The surface this nanobody covered on bacterial holo-[acyl-carrier-protein] synthase was mostly helical, with a glycine-containing loop alongside and a mix of charged and nonpolar side chains. All structures and effects described here came from computer models, and none was tested in an experiment.

Target sequence: MNFIGHGIDLVACERIRVILEKEGSPFEARVFTPAEIAYCRRKKDPVPHFAARFAAKEAYGKAMGVGLGASGDLLEVEVVHDEKGAPHLRLAGRAKELLEAAGGRAVLSLSHDGAFATASVIIFGA

Starting nanobody: QVQLVQSGGGLVQAGGSLRLSCAASVRDSSVYAMGWYRQAPGKQRELVADITRGGHTRYADSGKGRFTISRDNAKNTVYLQMNRLKPEDTAVYYCHAELIEGFFEEAWGQGTQVTVSS

Modelled complex:
Amino acid sequence: MNFIGHGIDLVACERIRVILEKEGSPFEARVFTPAEIAYCRRKKDPVPHFAARFAAKEAYGKAMGVGLGASGDLLEVEVVHDEKGAPHLRLAGRAKELLEAAGGRAVLSLSHDGAFATASVIIFGA
Amino acid sequence: QVQLVQSGGGLVQAGGSLRLSCAASVRDSSVYAMGWYRQAPGKQRELVADITRGGHTRYADSGKGRFTISRDNAKNTVYLQMNRLKPEDTAVYYCHAELIEGFFEEAWGQGTQVTVSS
């Protein structure tokens, strides 16, 4: 197993709350896929879940060593859940192309507690 | 703060074309989305078009089919091609950017007047 990169990101939930609640803000739809929005909005307080997904997208960009903008749009890095409820990354577009060019597989871990959400992404080669 | 420098605009007859450009003072990778809003006298500022650095575009209905937004990452510059202009397109056009740094802080250009005469 070949180590390729690691990224971690920590996100203040209040920062997410403020921008999600801003009238006319394109943030939610620009950053999160419809499936991610639906998942987060089913929660009693969706903000920590949005924050964790944002952290995951940022952590992916850091793990690839190029930052998220150069690694693709935020929509291209999607948090999905398997049948056991465990979170995984599903990549599209440029984000997917970069991972494939590196020969990598991404592993995701998420957590949130109180005012913060965090994500860790590790990229391994085959 | 990013600085946005607009060029283009001016007076054009209905049916004509204009190309607006906006150059950012920072590397393109730090600017997530760029585009234009416009404001006619007595009206609220409204989105015209924007584009992410990955190439995903949004267009307001008012310019759909007539306006094309594009982005030159090497020059940190975004362009709005406006074709088949109508008098109702008359407005001040403002470049807008969303920055990943500072958590989607917004930056605005100085504004450029577009006037479409009949």

Numbering runs sequentially along each chain, without an antibody scheme. At the start, the binder's Asp50 and Glu98 formed salt bridges with the target's Arg30, its CDR2 loop hydrogen-bonded to Asp73, and its CDR3 phenylalanines lay against Arg15, Ile19 and Phe27. Each candidate was made from the best design so far and compared with it.

The first candidate, with F103D in CDR3, was likely a poorer binder than the starting design. The binder's Phe103 had rested against the target's Arg15. Aspartate might seem a natural partner for arginine, but the model could not place this binder reliably, and the replacement was dropped.

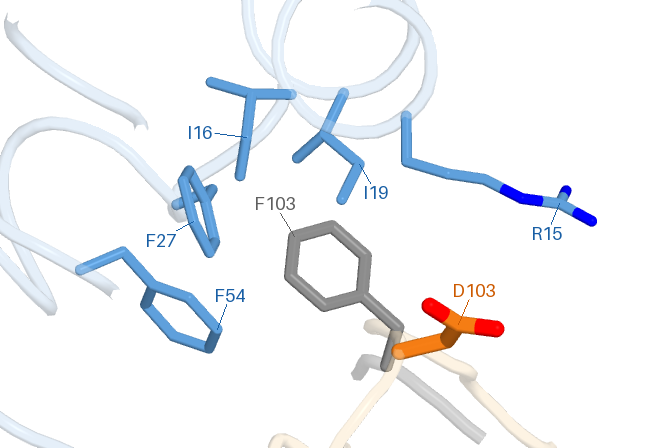
F103D beside the target's Arg15, Ile19 and Phe27, with the old side chain gray, the new one orange and target residues blue, as in every close-up. The close-ups each come from a single predicted structure, whose polar contacts are dashed; the description keeps to bonds found in a majority of the models.

Applied to the starting design, R53N/E106Y was predicted to disfavor binding. The binder's Arg53, in CDR2, had only grazed the target's Gly69 and Asp73, while Glu106, in CDR3, had a salt bridge to Lys22. Tyrosine removed that negative charge, but with no dependable pose, neither replacement could be singled out.

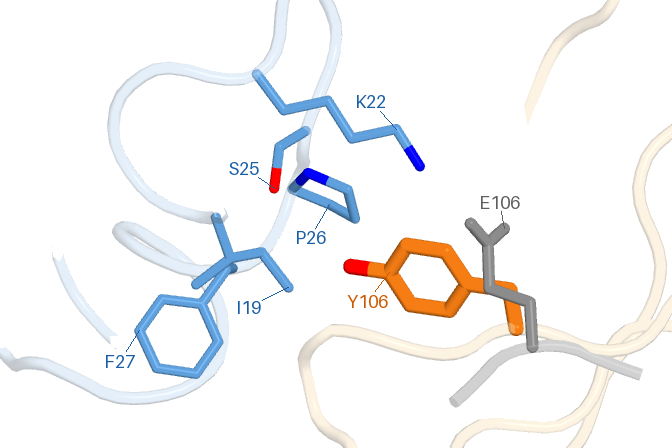
E106Y near the target's Ile19, Lys22 and Pro26.

With F103G, predicted affinity improved. Glycine gave up the ring's packing against the target's Arg15 and only brushed Arg15, Phe54 and Glu58, while the binder's His56 lost its hydrogen bond to Asp73. These contacts did not explain the gain; perhaps glycine relieved crowding or let CDR3 bend more comfortably. This became the best design so far.

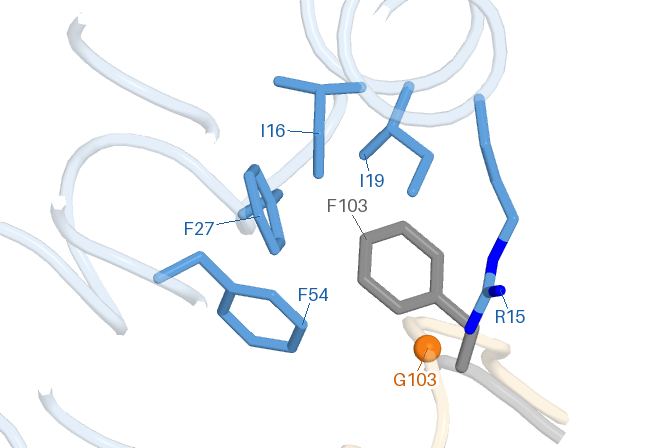
F103G with the target's Arg15, Ile19 and Phe54.

Next came R53S/H96Y, and binding dropped in the model. The binder's Arg53 had lightly touched the target's Leu68, Gly69 and Ala70, and His96, in CDR3, had skimmed Pro26. Such faint contacts and an uncertain new pose left the cause open.

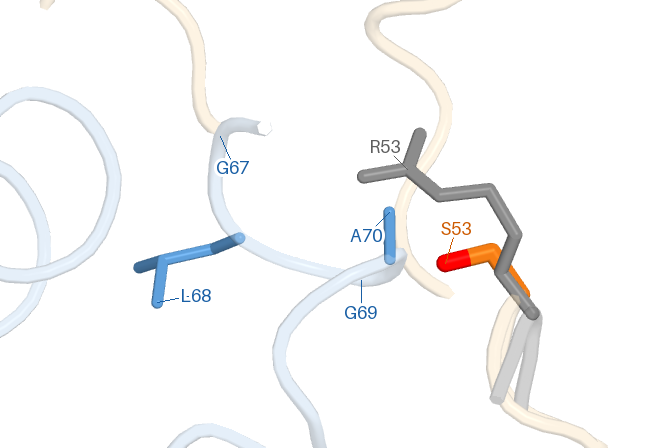
R53S next to the target's Leu68, Gly69 and Ala70.

R53L/F104L was expected to compromise binding severely. The binder's Phe104 had nestled against the target's Ile19, Pro26 and Phe27. Leucine is nonpolar but lacks a broad, flat face, which may have mattered, although Arg53 was also removed from beside the target's loop and no reliable pose emerged.

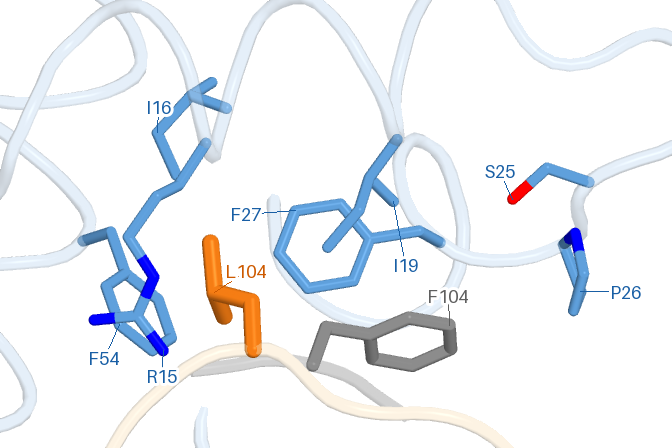
F104L among the target's Ile19, Pro26 and Phe27.

H56D/I100L likely made a far poorer binder than the best design so far. In CDR2, His56 had leaned on the target's Asp73, so an aspartate risked charge repulsion. In CDR3, Ile100 had fitted against the target's Phe54 and Leu74, and leucine branches differently. Either could have contributed, as the binding position was unresolved.

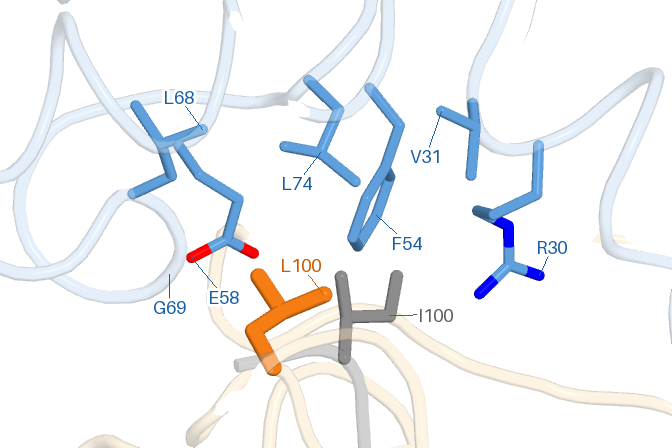
I100L with the target's Phe54, Leu68 and Leu74.

R58V/F104Y disfavored binding in the prediction. Valine removed a positive charge in CDR2 that sat close to the target's Arg30, and tyrosine added a hydroxyl to the ring lying on Ile19, Pro26 and Phe27. Easing a repulsion sounds helpful, yet the pair gave no trustworthy complex and was discarded.

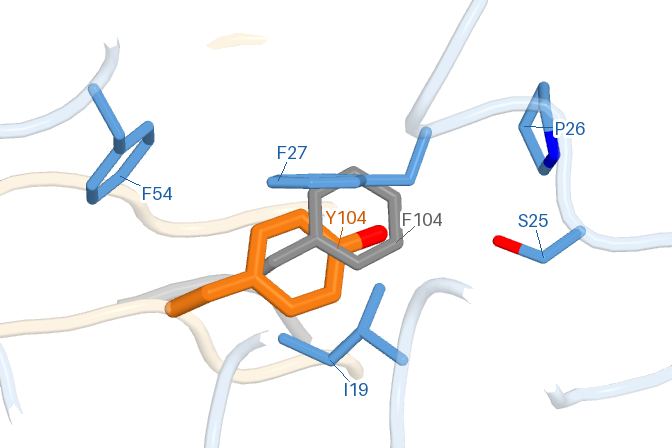
F104Y beside the target's Ile19, Pro26 and Phe27.

With A33E/G54H, computed affinity worsened sharply. The binder's Ala33, in CDR1, had just reached the target's Arg30, and Gly54, in CDR2, had grazed Gly69 and Asp73. Both replacements added bulk where there may have been little room, though the model offered no firm pose to confirm this.

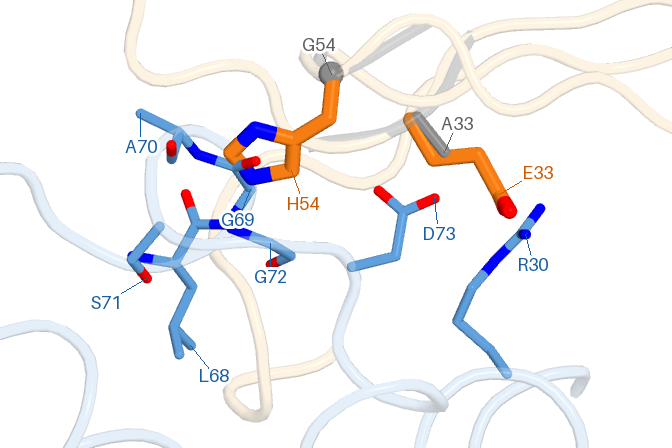
A33E/G54H laid onto the earlier design's pose, near the target's Arg30, Gly69 and Asp73.

E98D/G103L was tried, and modelled binding fell steeply. The binder's Glu98, in CDR3, had lain against the target's Pro26 and Arg30, forming a salt bridge with the latter. Aspartate kept the charge with a shorter reach, while leucine restored bulk near Arg15. Without a settled pose, their effects could not be separated.

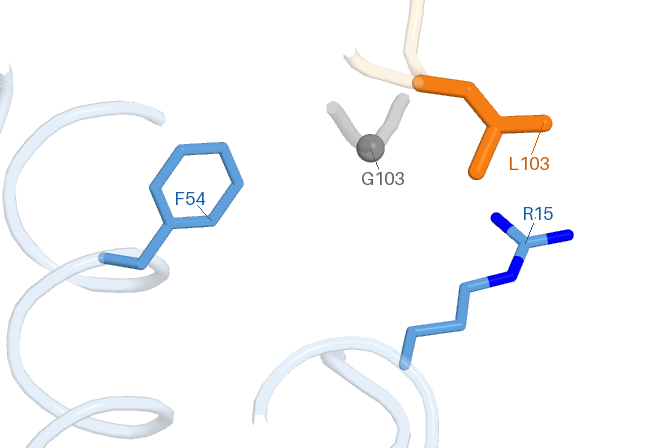
G103L between the target's Arg15 and Phe54.

F104Y/E106F was predicted to improve binding. The binder's Tyr104 kept the target's Ile19 and Phe27, left Pro26, and reached Val31 and Phe54. Phe106 gave up the Lys22 salt bridge, stayed on Pro26, and added Ile19 and Glu23. Broader aromatic coverage plausibly outweighed the lost charge pair. Both were carried forward, although F104Y had fared differently alongside R58V, so the credit belonged to the pair.

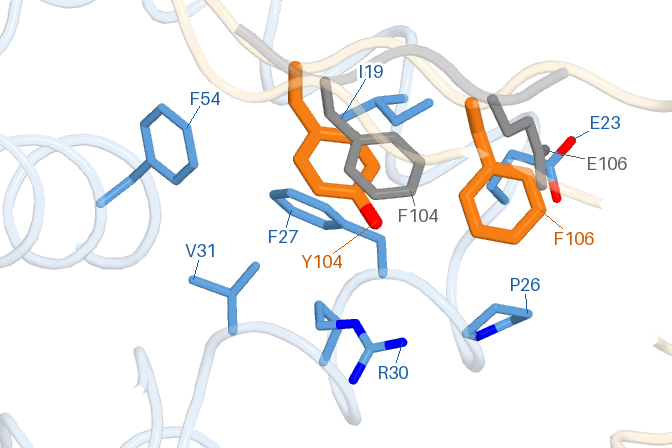
F104Y/E106F against the target's Ile19, Glu23, Pro26, Phe27, Val31 and Phe54.

G54E/F106H was likely a much poorer binder than that design. Glutamate brought a negative charge to the binder position beside the target's Gly69, not far from Asp73. Histidine put a smaller, more polar ring where Phe106 had covered Ile19, Glu23 and Pro26. Both were plausible liabilities, but the complex could not be modelled with confidence.

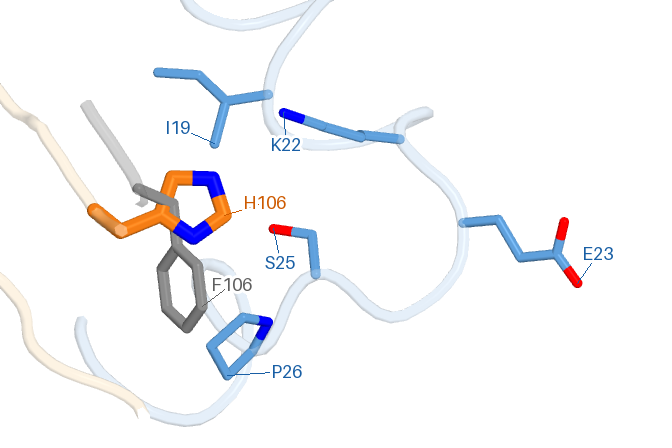
F106H near the target's Ile19, Glu23 and Pro26.

Applied alone, G54N was computed to disfavor binding. Where glycine had only brushed the target's Gly69, asparagine hydrogen-bonded to that residue's backbone and to Asp73. The binder's Tyr32, in CDR1, also moved its packing from Leu68 to Gly69. New hydrogen bonds did not guarantee a gain, possibly because polar groups must give up water to form them.

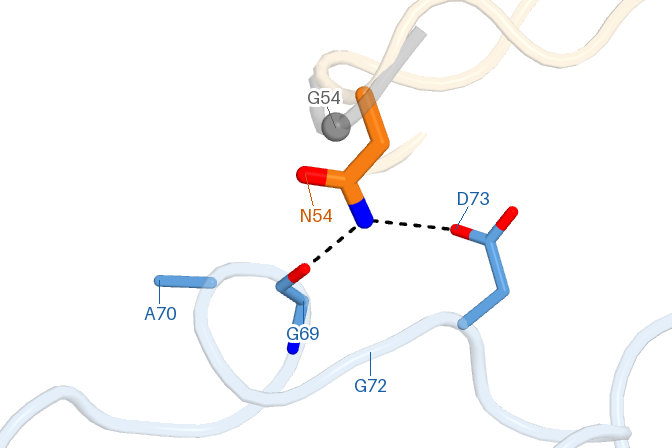
G54N beside the target's Gly69 and Asp73.

With G54R/I100H, predicted affinity worsened and the binder shifted. Its Arg54 formed a salt bridge with the target's Asp73 but came close to the like-charged Arg94. His100 touched Gly69 in place of Ile100's contacts with Phe54, Glu58 and Leu68. The binder's Tyr32 lost its hold on Arg30, Leu68 and Asp73, and a new hydrogen bond from His96 to Glu23 evidently did not compensate.

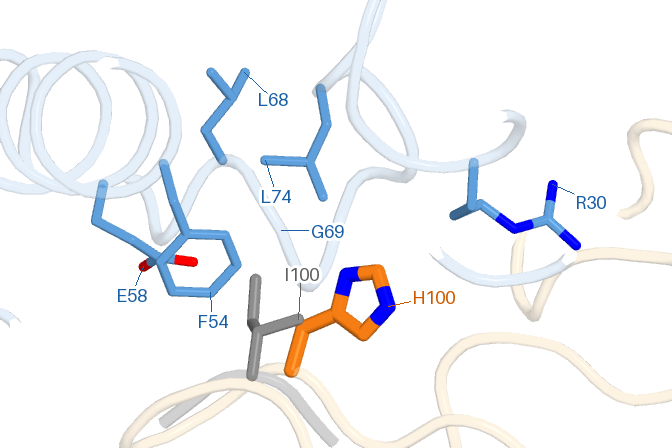
I100H among the target's Phe54, Glu58, Leu68 and Gly69.

T52I/G54N followed, and binding rose in the model. In CDR2, Ile52 gave up threonine's hydrogen bond to the target's Asp73 and only grazed Arg30 and Asp73, while Asn54 held no consistent contact. The binder's Tyr32 and Arg53 lost hydrogen bonds to the target's backbone, and His96 gained one to Glu23, so the contacts offered little explanation. Since G54N alone had been predicted to hurt, T52I appeared to make the difference in this setting. Both were kept.

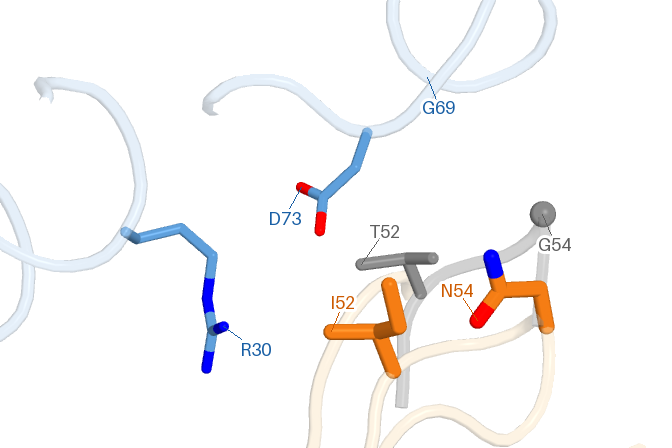
T52I/G54N with the target's Arg30, Gly69 and Asp73.

I100K/G103L would probably have compromised binding badly. The binder's Lys100 traded nonpolar contact with the target's Leu68 and Leu74 for a salt bridge to Glu58. Leu103 pressed against Arg15, and the binder's His96 lost Glu23. A charge in nonpolar surroundings and a crowded CDR3 were both possible causes.

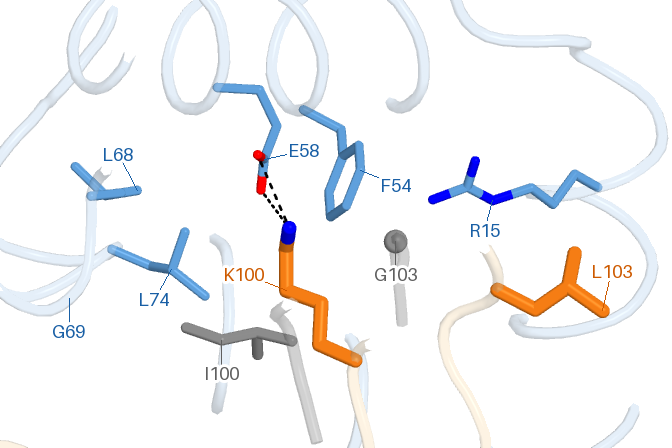
I100K/G103L near the target's Arg15, Glu58, Leu68 and Leu74.

H96F/E98F likely gave a better binder than the best design so far. The binder's Glu98 had paired with the target's Arg30 but also sat near the negative Glu23. Phe98 removed both interactions and settled against Phe27, Arg30 and Val31, while Phe96 gave up the Glu23 hydrogen bond and made no lasting contact. The binder's Asp50 now packed against Arg30, and Tyr32 regained Leu68 and its backbone bond to Leu74. Nonpolar packing may have suited this spot better than charge, though neither replacement was tested alone. Both were carried forward.

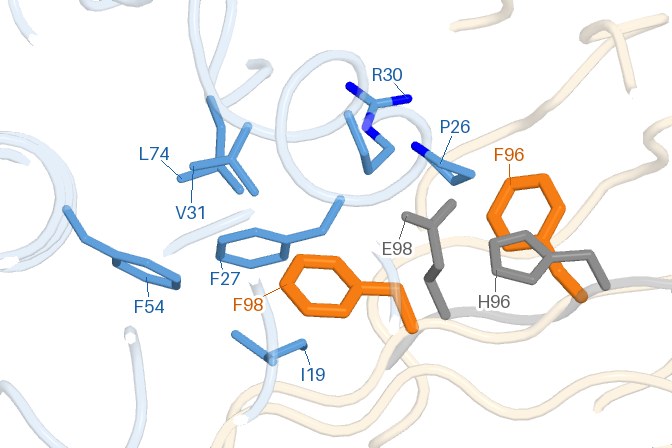
H96F/E98F with the target's Pro26, Phe27, Arg30 and Val31.

Applied to that design, Y32W/G103R disfavored binding in the model. The binder's Tyr32 had lain against the target's Leu68 and Leu74, hydrogen-bonding to the Leu74 backbone. Tryptophan lost that bond and Leu68, touching Arg30, Gly69, Asp73 and Leu74. Arg103 made a backbone hydrogen bond to Arg15, but the binder's Arg53, Asn54 and Phe98 each lost contact, suggesting a disturbed fit.

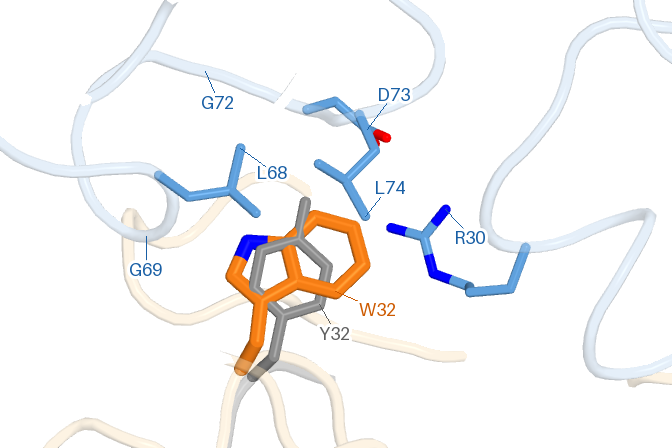
Y32W among the target's Arg30, Leu68, Gly69, Asp73 and Leu74.

With G103R alone, computed affinity worsened. Like glycine, arginine made only glancing contact with the target's Arg15, and Asp73's hydrogen bond passed from the binder's His56 to Tyr32. The long side chain apparently added little while restricting the loop. Because it sufficed for a predicted loss, the preceding candidate could not be blamed on tryptophan.

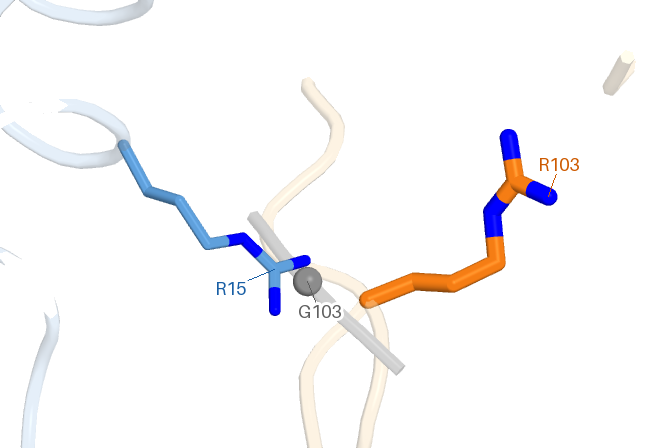
G103R beside the target's Arg15.

The best design overall therefore carried T52I/G54N/H96F/E98F/F103G/F104Y/E106F. It was predicted to bind far better than the start, with a confidently modelled interface, though individual contacts had varied between predictions.

Final nanobody: QVQLVQSGGGLVQAGGSLRLSCAASVRDSSVYAMGWYRQAPGKQRELVADIIRNGHTRYADSGKGRFTISRDNAKNTVYLQMNRLKPEDTAVYYCFAFLIEGGYEFAWGQGTQVTVSS

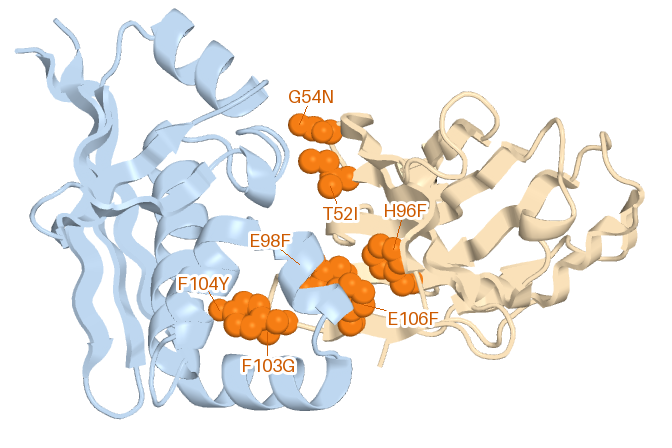
The whole final complex, with the target pale blue, the binder pale orange and side chains that differ from the start as orange spheres.

For this target, the predictions favored aromatic CDR3 side chains over the helices. In the final model, the binder's Phe98 covered the target's Phe27, Arg30 and Val31; Tyr104 reached Val11, Arg15, Ile16 and Phe54; and Phe106 lay across Glu23, Pro26, Phe27 and Arg30. The binder's nonpolar Ile100 met Phe54 and Leu68, glycine was the preferred residue at 103, and the framework's Tyr37 and Trp108 flanked Pro26.

Polar contacts completed the fit. The binder's Asp50 paired with the target's Arg30, and its Tyr32, Arg53, Asn54 and Arg58 hydrogen-bonded to the backbones of Leu74, Leu68, Gly69 and Ala29, respectively. The binder's His56 bonded to Asp73, with Ile52 alongside, and Asn54 was favored only together with that isoleucine.

The predictions argued most clearly against large or charged residues at binder position 103. More tentatively, since these came in pairs, they disfavored replacing Ile100 or Arg53, putting charge at 54, or shrinking the rings at 104 and 106. Overall, they favored close nonpolar packing over extra salt bridges.